# Mutating a nanobody against Suppressor of kinetochore protein mutant

The target is Suppressor of kinetochore protein mutant, from Alveolata: MSDDAAAVKVRTSDGVVVSIPLKAACFSILVKNMVDDASGSINDEEIPLPNVSSKILNKVVQWCEYHVNNPVSVINKPLKMGGRLRDNGVSEWDDKFLELPEKELFDVMLAANFMDIKPLLELCCASLFI

The starting nanobody, numbered sequentially rather than by an antibody scheme: DVQLVESGGGLVQPGGSLRLSCAASGRAFSDLNMGWFRQAPGKEREFVVAISRGGTTYDAVSLEGRFTISRDNAKNTVYLQINSLRPEDTAVYYCASWASPSGAIGYTADDYDYWGQGTLVTVSS

Modelled complex:
């Protein structure tokens, strides 16, 4: 099995098993630490995500999958309030990714925090407070 | 537009296995999220499994890991491997896709833009 075929299984709060390619999954430090702790049986264990629904995880995974092959934006600081995220160094793809209802964006932010996906967390925070 | 054609359905014995194929055409297959649904007689179309363009798979826990989705981007084809077949798996199986980069993997038929004709799987009782 090649490294590209390796995957990490997670179980969402609503009972969906999601098998995420390792490269995308490793944006999450939570997942990466559990992979590092596992002794060669990574594909057999389901990592519980008791506070992340499958709907929200789908958005998180979409972001992670895109950025496997595309650089993560570096957000300019200080943020220019009242402007667009694209004026603060956020790519067009990330800007469009963040076009979500505010409640959903907040839930993505919470999931990114729980899963320890720092660049996604920073992106969501910037979007919510600009 | 995307055209999807399923194949591989048929009559199988309980405990057997079957592999369904879905050939896609019409736009870049590597940009498509793909899913399998099924519809038993008298029931609504039910989510089975899905695979994102990036290779992430989504399984309903109720199906106990008996259904495995995979994709071969070189052949523009998605597969459904069905193991340990049971009579309750008898249904028409549909391949579906959506191309929107902003869409999340969905669990209802309304989340999918394109559909195949379906292929019948019958598990003898």
């Amino acid at each position: 099995m090649s490294d590209d075929a390796a995957a990490v299984k997670v179980r969402t709060s609503d009972g969906v098993v999601v098998s995420i390619p390792l490269k995308a999954a490793c944006f999450s430090i939570l997942v990466k630490n559990m992979v590092d702790d596992a002794s060669g049986s990574i594909n057999d264990e389901e990592i519980p995500l008791p506070n992340v629904s499958s709907k929200i995880l789908n958005k998180v995974v979409q972001w992670c999958e895109y950025h496997v092959n595309n650089p993560v934006s570096v957000i300019n600081k200080p943020l220019k309030m009242g402007g667009r995220l694209r004026d603060n160094g956020v790519s067009e793809w990330d800007d469009k990714f963040l076009e979500l209802p505010e409640k959903e964006l907040f839930d993505v932010m919470l999931a990114a925090n729980f899963m320890d996906i720092k660049p996604l967390l920073e992106l969501c925070c910037a979007s919510l407070f600009i | 537009d995307v055209q999807l054609v399923e194949s591989g359905g048929g009559l199988v014995q309980p405990g057997g296995s079957l592999r369904l194929s879905c050939a896609a055409s019409g736009r870049a297959f590597s940009d498509l999220n793909m899913g399998w649904f099924r519809q038993a007689p008298g029931k609504e179309r039910e989510f089975v499994v899905a695979i994102s363009r990036g290779g992430t798979t989504y399984d309903a826990v109720s199906l106990e890991g008996r259904f495995t989705i995979s994709r071969d981007n070189a052949k523009n084809t998605v597969y459904l491997q069905i193991n340990s077949l049971r009579p309750e798996d008898t249904a028409v199986y549909y391949c579906a896709s959506w191309a929107s980069p902003s869409g999340a993997i969905g669990y209802t038929a309304d989340d999918y833009d394109y559909w195949g004709q379906g292929t019948l799987v019958t598990v003898s009782s």

All structures and binding effects here are computed, and would need experiments to confirm them.

## Design 1: G55K/D59Y

The predicted consequence of G55K/D59Y is preserved binding. In the binder's CDR2, position 55 only grazes target S19, P21 and E65, as either glycine or lysine. Position 59 keeps its backbone-to-backbone hydrogen bond with target V17, which may explain why its side chain can change. The starting nanobody remains the current lead.

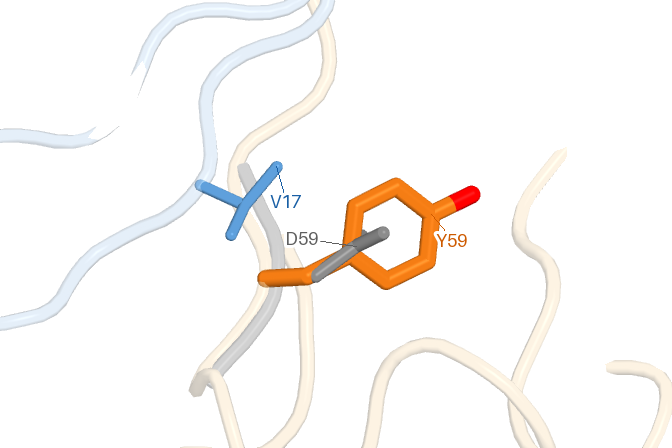
D59Y beside target V17, with the old side chain in gray, the new one in orange and the target in blue. The close-ups each come from a single predicted structure, whose polar contacts are dashed; only those that persist from model to model count as bonds in the text.

## Design 2: Y58N

Within the binder, Y58N sharply decreases predicted affinity. This CDR2 tyrosine lies against target V16, V18 and N58, and hydrogen bonds to the last. The variant cannot be placed reliably on the target, probably because asparagine is too short and polar to cover the two valines.

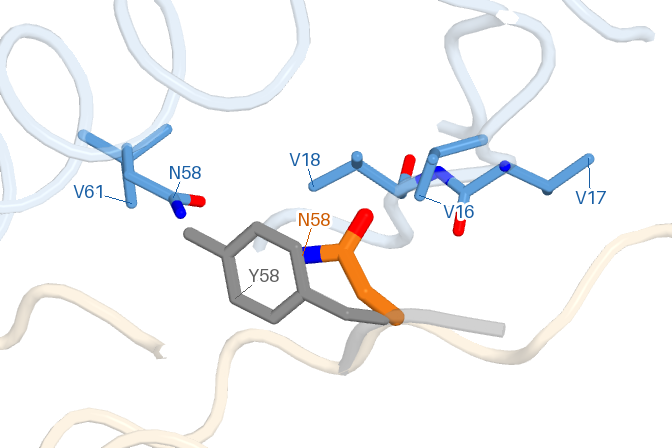
Binder Y58N laid onto the lead's pose, near target V16, V18 and N58.

## Design 3: G103Q

In the predictions, G103Q appears to be neutral. This CDR3 glycine skims target Q62, while glutamine skims target N58 and K59. The added side chain seems to find room but no useful partner, and it is not carried forward.

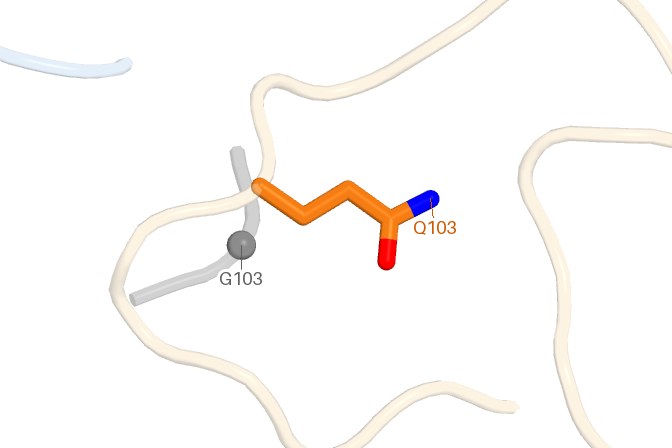
G103Q, with no target residue near enough to be drawn.

## Design 4: Y107R

Carrying Y107R, the binder is expected to bind far worse than the current lead. The CDR3 tyrosine rests on target V16 and S54 and hydrogen bonds to that serine. No dependable complex emerges with arginine, whose flexible, charged side chain is presumably a poor substitute for a flat ring beside valine.

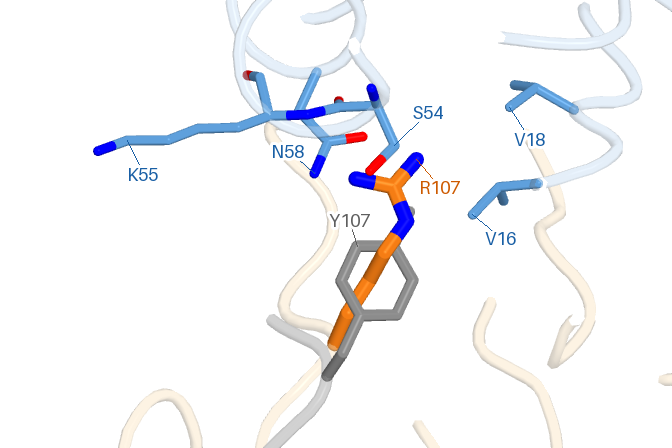
Y107R overlaid on the lead's pose, near target V16, S54 and K55.

## Design 5: T56I

The T56I variant is modelled as a much weaker binder than the current lead. In CDR2, T56 nestles against target I20 and V61 and hydrogen bonds to target E65 through both backbone and side chain. The variant's placement is uncertain, but isoleucine adds bulk and removes the hydroxyl, and either could be costly.

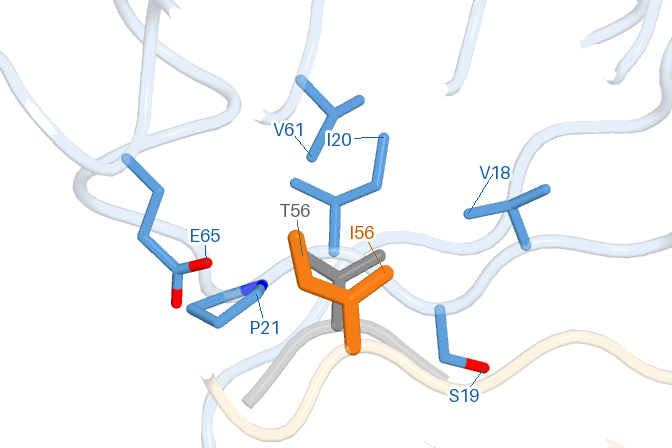
T56I among target I20, V61 and E65.

## Design 6: S52I/T56V

What S52I/T56V does is greatly reduce predicted binding. Both CDR2 hydroxyls hydrogen bond to target E65 in the lead, so hydrophobic replacements probably leave that carboxylate short of partners. No convincing binding geometry emerges, and the two mutations' effects cannot be separated.

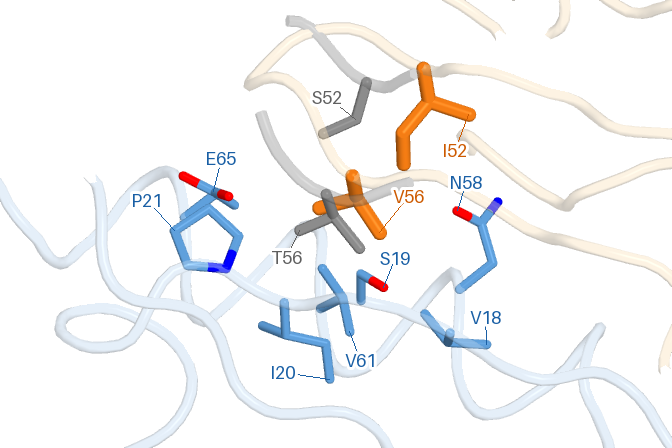
S52I/T56V with target I20, V61 and E65.

## Design 7: S52D

The computed consequence of S52D is severely weakened binding. Serine donates a hydrogen bond to target E65, whereas aspartate would put one negative charge beside another. Repulsion is a likely explanation, though the variant's own contacts are unresolved.

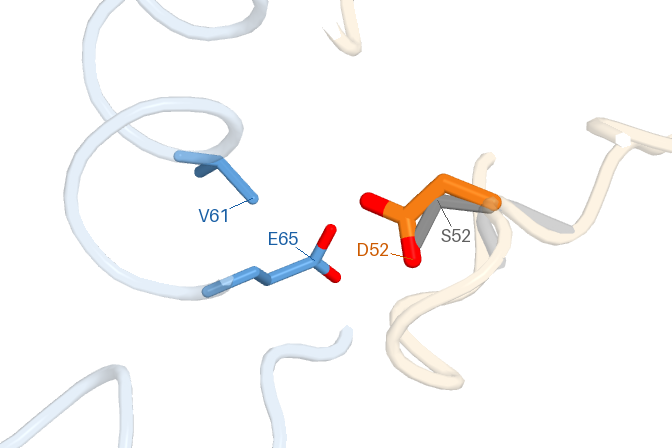
S52D superimposed on the lead's pose, beside target V61 and E65.

## Design 8: G54R

The G54R mutation decreases the binder's predicted affinity. This CDR2 glycine only brushes target P21 and E65, and the variant has no trustworthy placement, so contacts do not explain the loss. The loop may need glycine's backbone freedom.

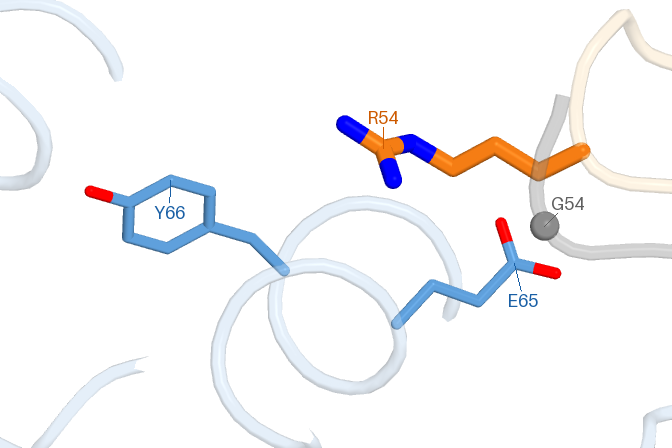
G54R near target E65 and Y66.

## Design 9: P101Y/S102T

As modelled, P101Y/S102T appears to boost binding. Beforehand, these CDR3 residues make backbone hydrogen bonds, P101 to target Q62 and S102 to target K59. In their place, Y101 lies against target W93 and K96, while T102 contacts target Q62, K96 and F97 and hydrogen bonds to Q62 through backbone and side chain.

Covering this partly aromatic patch plausibly supplies the gain, although neither mutation can be credited alone. Both are carried forward as the current lead.

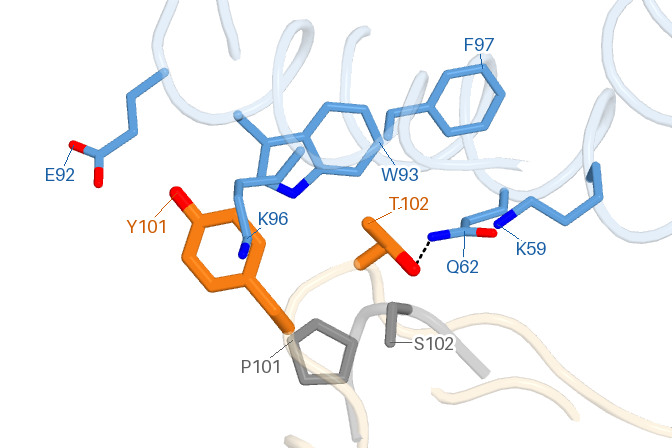
P101Y/S102T with target Q62, W93, K96 and F97.

## Design 10: T57D

With T57D, the binder is predicted to bind far worse than the current lead. In CDR2, T57 pairs backbone to backbone with S19 on a target strand. Aspartate could in principle keep that bond, yet no reliable complex results. Its lower preference for an extended backbone may unsettle the pairing.

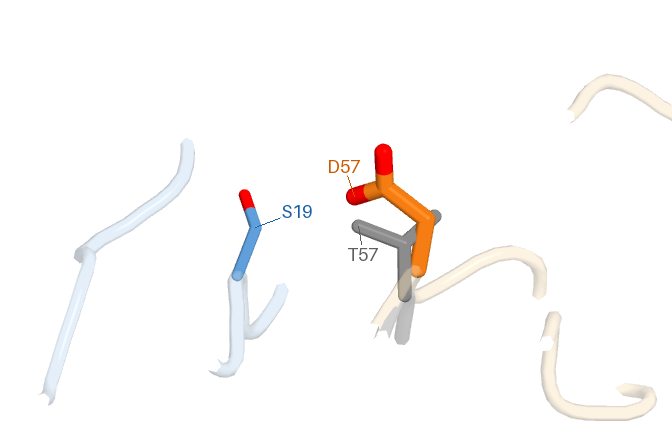
T57D laid onto the lead's pose, next to target S19.

## Design 11: A104R

The A104R variant is expected to be a far weaker binder than the current lead. This CDR3 alanine lightly touches target N58, K59 and Q62. The variant's position is uncertain, but arginine may crowd that helix and bring positive charge too near its lysine.

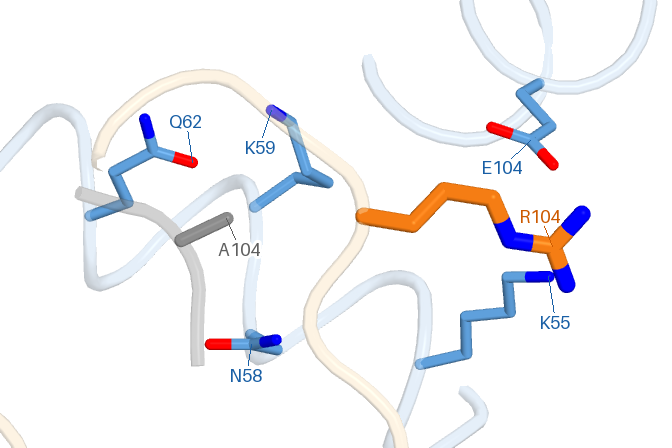
A104R overlaid on the lead's pose, near target K55, N58, K59 and Q62.

## Design 12: Y101R

What Y101R does is reduce computed binding. The tyrosine's packing against target W93 and K96 is lost, and arginine sits close to the like charge of K96. An uncharged ring seems better suited to a surface made of tryptophan and lysine.

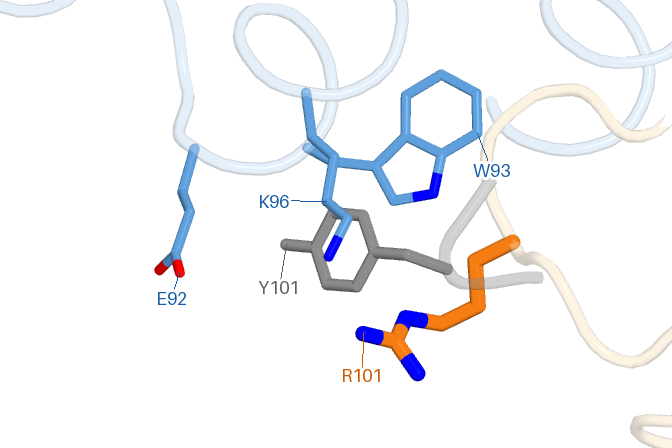
Y101R beside target E92, W93 and K96.

## Design 13: T56N/G103D

The expected consequence of T56N/G103D is greatly weakened binding, with no well-defined complex. Asparagine may fail to reproduce threonine's fit against target I20, V61 and E65, while aspartate adds charge where glycine grazes target Q62. Design 5 makes position 56 a suspect, but either mutation could contribute.

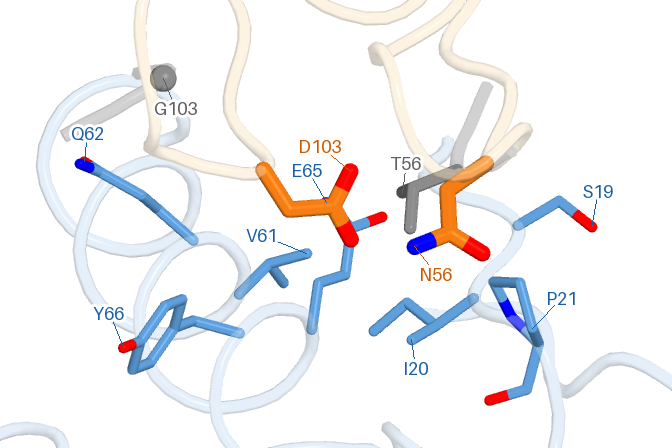
T56N/G103D superimposed on the lead's pose, with target I20, V61, Q62 and E65.

## Design 14: Y58R/G103P

Within the binder, Y58R/G103P steeply lowers modelled affinity. Arginine removes the ring that meets target V18 and N58, along with its hydrogen-bonding hydroxyl, and proline restricts the loop near target Q62. Either could disturb the interface, and the variant's contacts cannot be assigned.

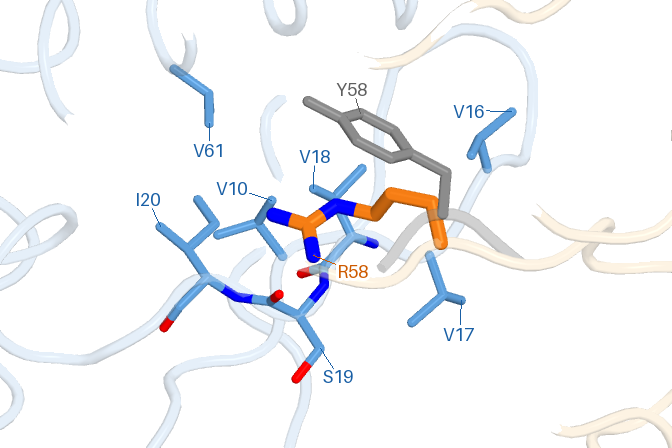
Y58R laid onto the lead's pose, near target V16, V18 and V61.

## Design 15: Y101T/G106R

In the predictions, Y101T/G106R appears to compromise binding severely. Threonine probably cannot span target W93 and K96 as tyrosine does, and arginine may not fit where the CDR3 glycine skims target N58. With two mutations and no reliable placement, the cause stays open.

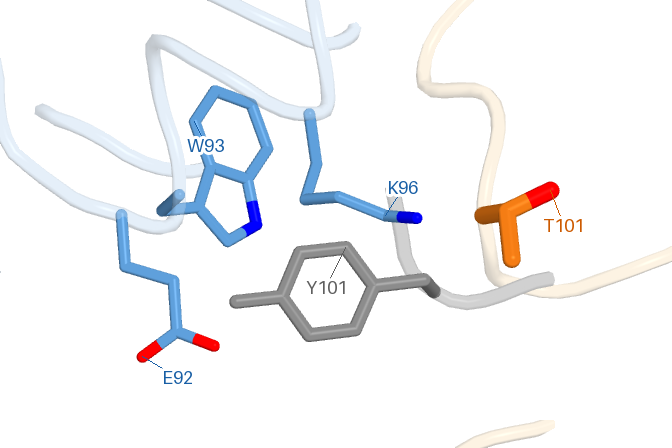
Y101T overlaid on the lead's pose, beside target E92, W93 and K96.

## Design 16: T56F

Carrying T56F, the binder is computed to bind far worse than the current lead, and its geometry is uncertain. Phenylalanine might seem a match for target I20 and V61, but it is bulky and has no hydroxyl for target E65. The replacements at this position together suggest that threonine's shape and hydrogen bonding both matter.

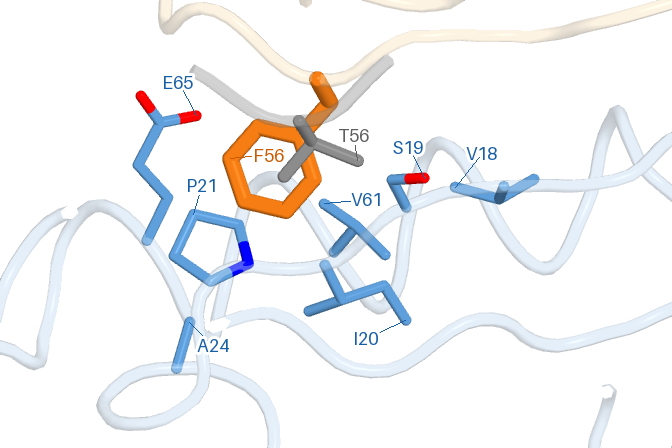
T56F among target I20, P21, V61 and E65.

## Design 17: S52D

The S52D variant, now made alongside Y101 and T102, is predicted to be a much weaker binder than the current lead. Again no dependable complex emerges. The added CDR3 packing apparently cannot offset trading a hydrogen bond to target E65 for a like charge.

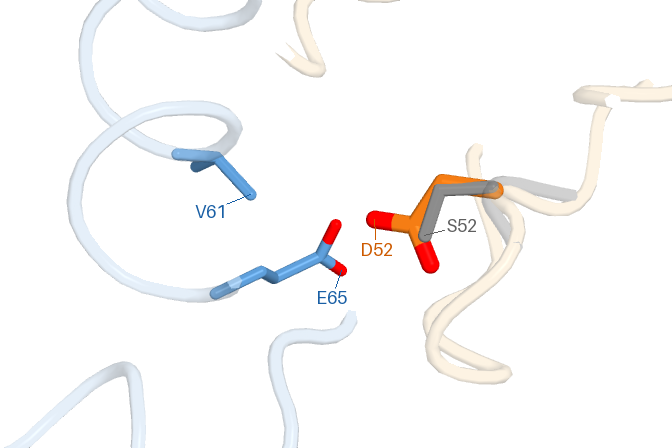
S52D laid onto the lead's pose, near target V61 and E65.

## Design 18: A104G

What A104G does is greatly boost predicted binding. Alanine grazes target N58, K59 and Q62, and glycine only N58 and Q62, so new contacts at this position do not explain the gain. Removing the methyl group may relieve crowding or let CDR3 settle against the helix, which would also fit the loss with A104R. The mutation is kept.

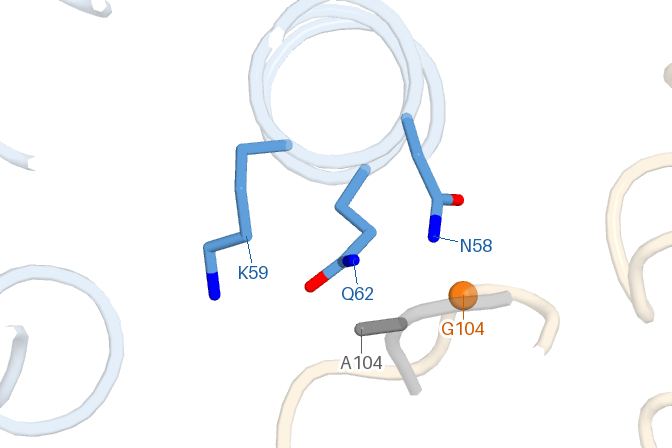
A104G beside target N58, K59 and Q62.

## The resulting nanobody

The best design overall carries P101Y/S102T/A104G. It has a confidently modelled interface and is predicted to bind far better than the starting nanobody.

Its sequence: DVQLVESGGGLVQPGGSLRLSCAASGRAFSDLNMGWFRQAPGKEREFVVAISRGGTTYDAVSLEGRFTISRDNAKNTVYLQINSLRPEDTAVYYCASWASYTGGIGYTADDYDYWGQGTLVTVSS

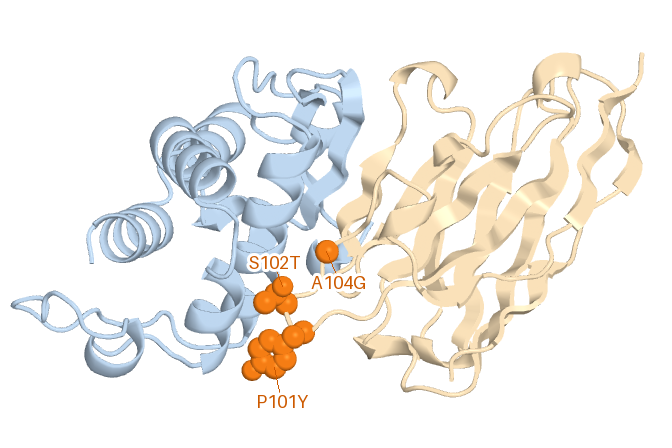
The whole final complex, with the target in pale blue, the binder in pale orange and P101Y/S102T/A104G as orange spheres.

## What this target wants from a binder

In CDR2, the predictions favor small hydroxyl side chains, S52 and T56, facing target E65, with the threonine also fitting against target I20 and V61. Binder T57 and D59 pair through their backbones with target S19 and V17. Position 59 appears to accept tyrosine, while position 57 is best left as threonine. Binder Y58 supplies a ring against target V18 and N58, and the binder's framework V61 adds nonpolar contact with target R11, G15 and V16.

In CDR3, they favor the pair Y101 and T102 over target W93, K96 and F97, with the threonine hydrogen bonding to target Q62. Glycine is preferred at binder position 104. The backbone of binder I105 bonds to target N58, and binder Y107 offers a ring and a hydroxyl to the patch at target V16 and S54.

The predictions argue against aspartate at binder positions 52 and 57, larger hydrophobic residues at 56, loss of the tyrosines at 58 and 107, and arginine at 54, 101 or 104. Light contact does not make a position free to change: binder position 103 tolerates glutamine, yet its neighbor 104 does best with no side chain at all.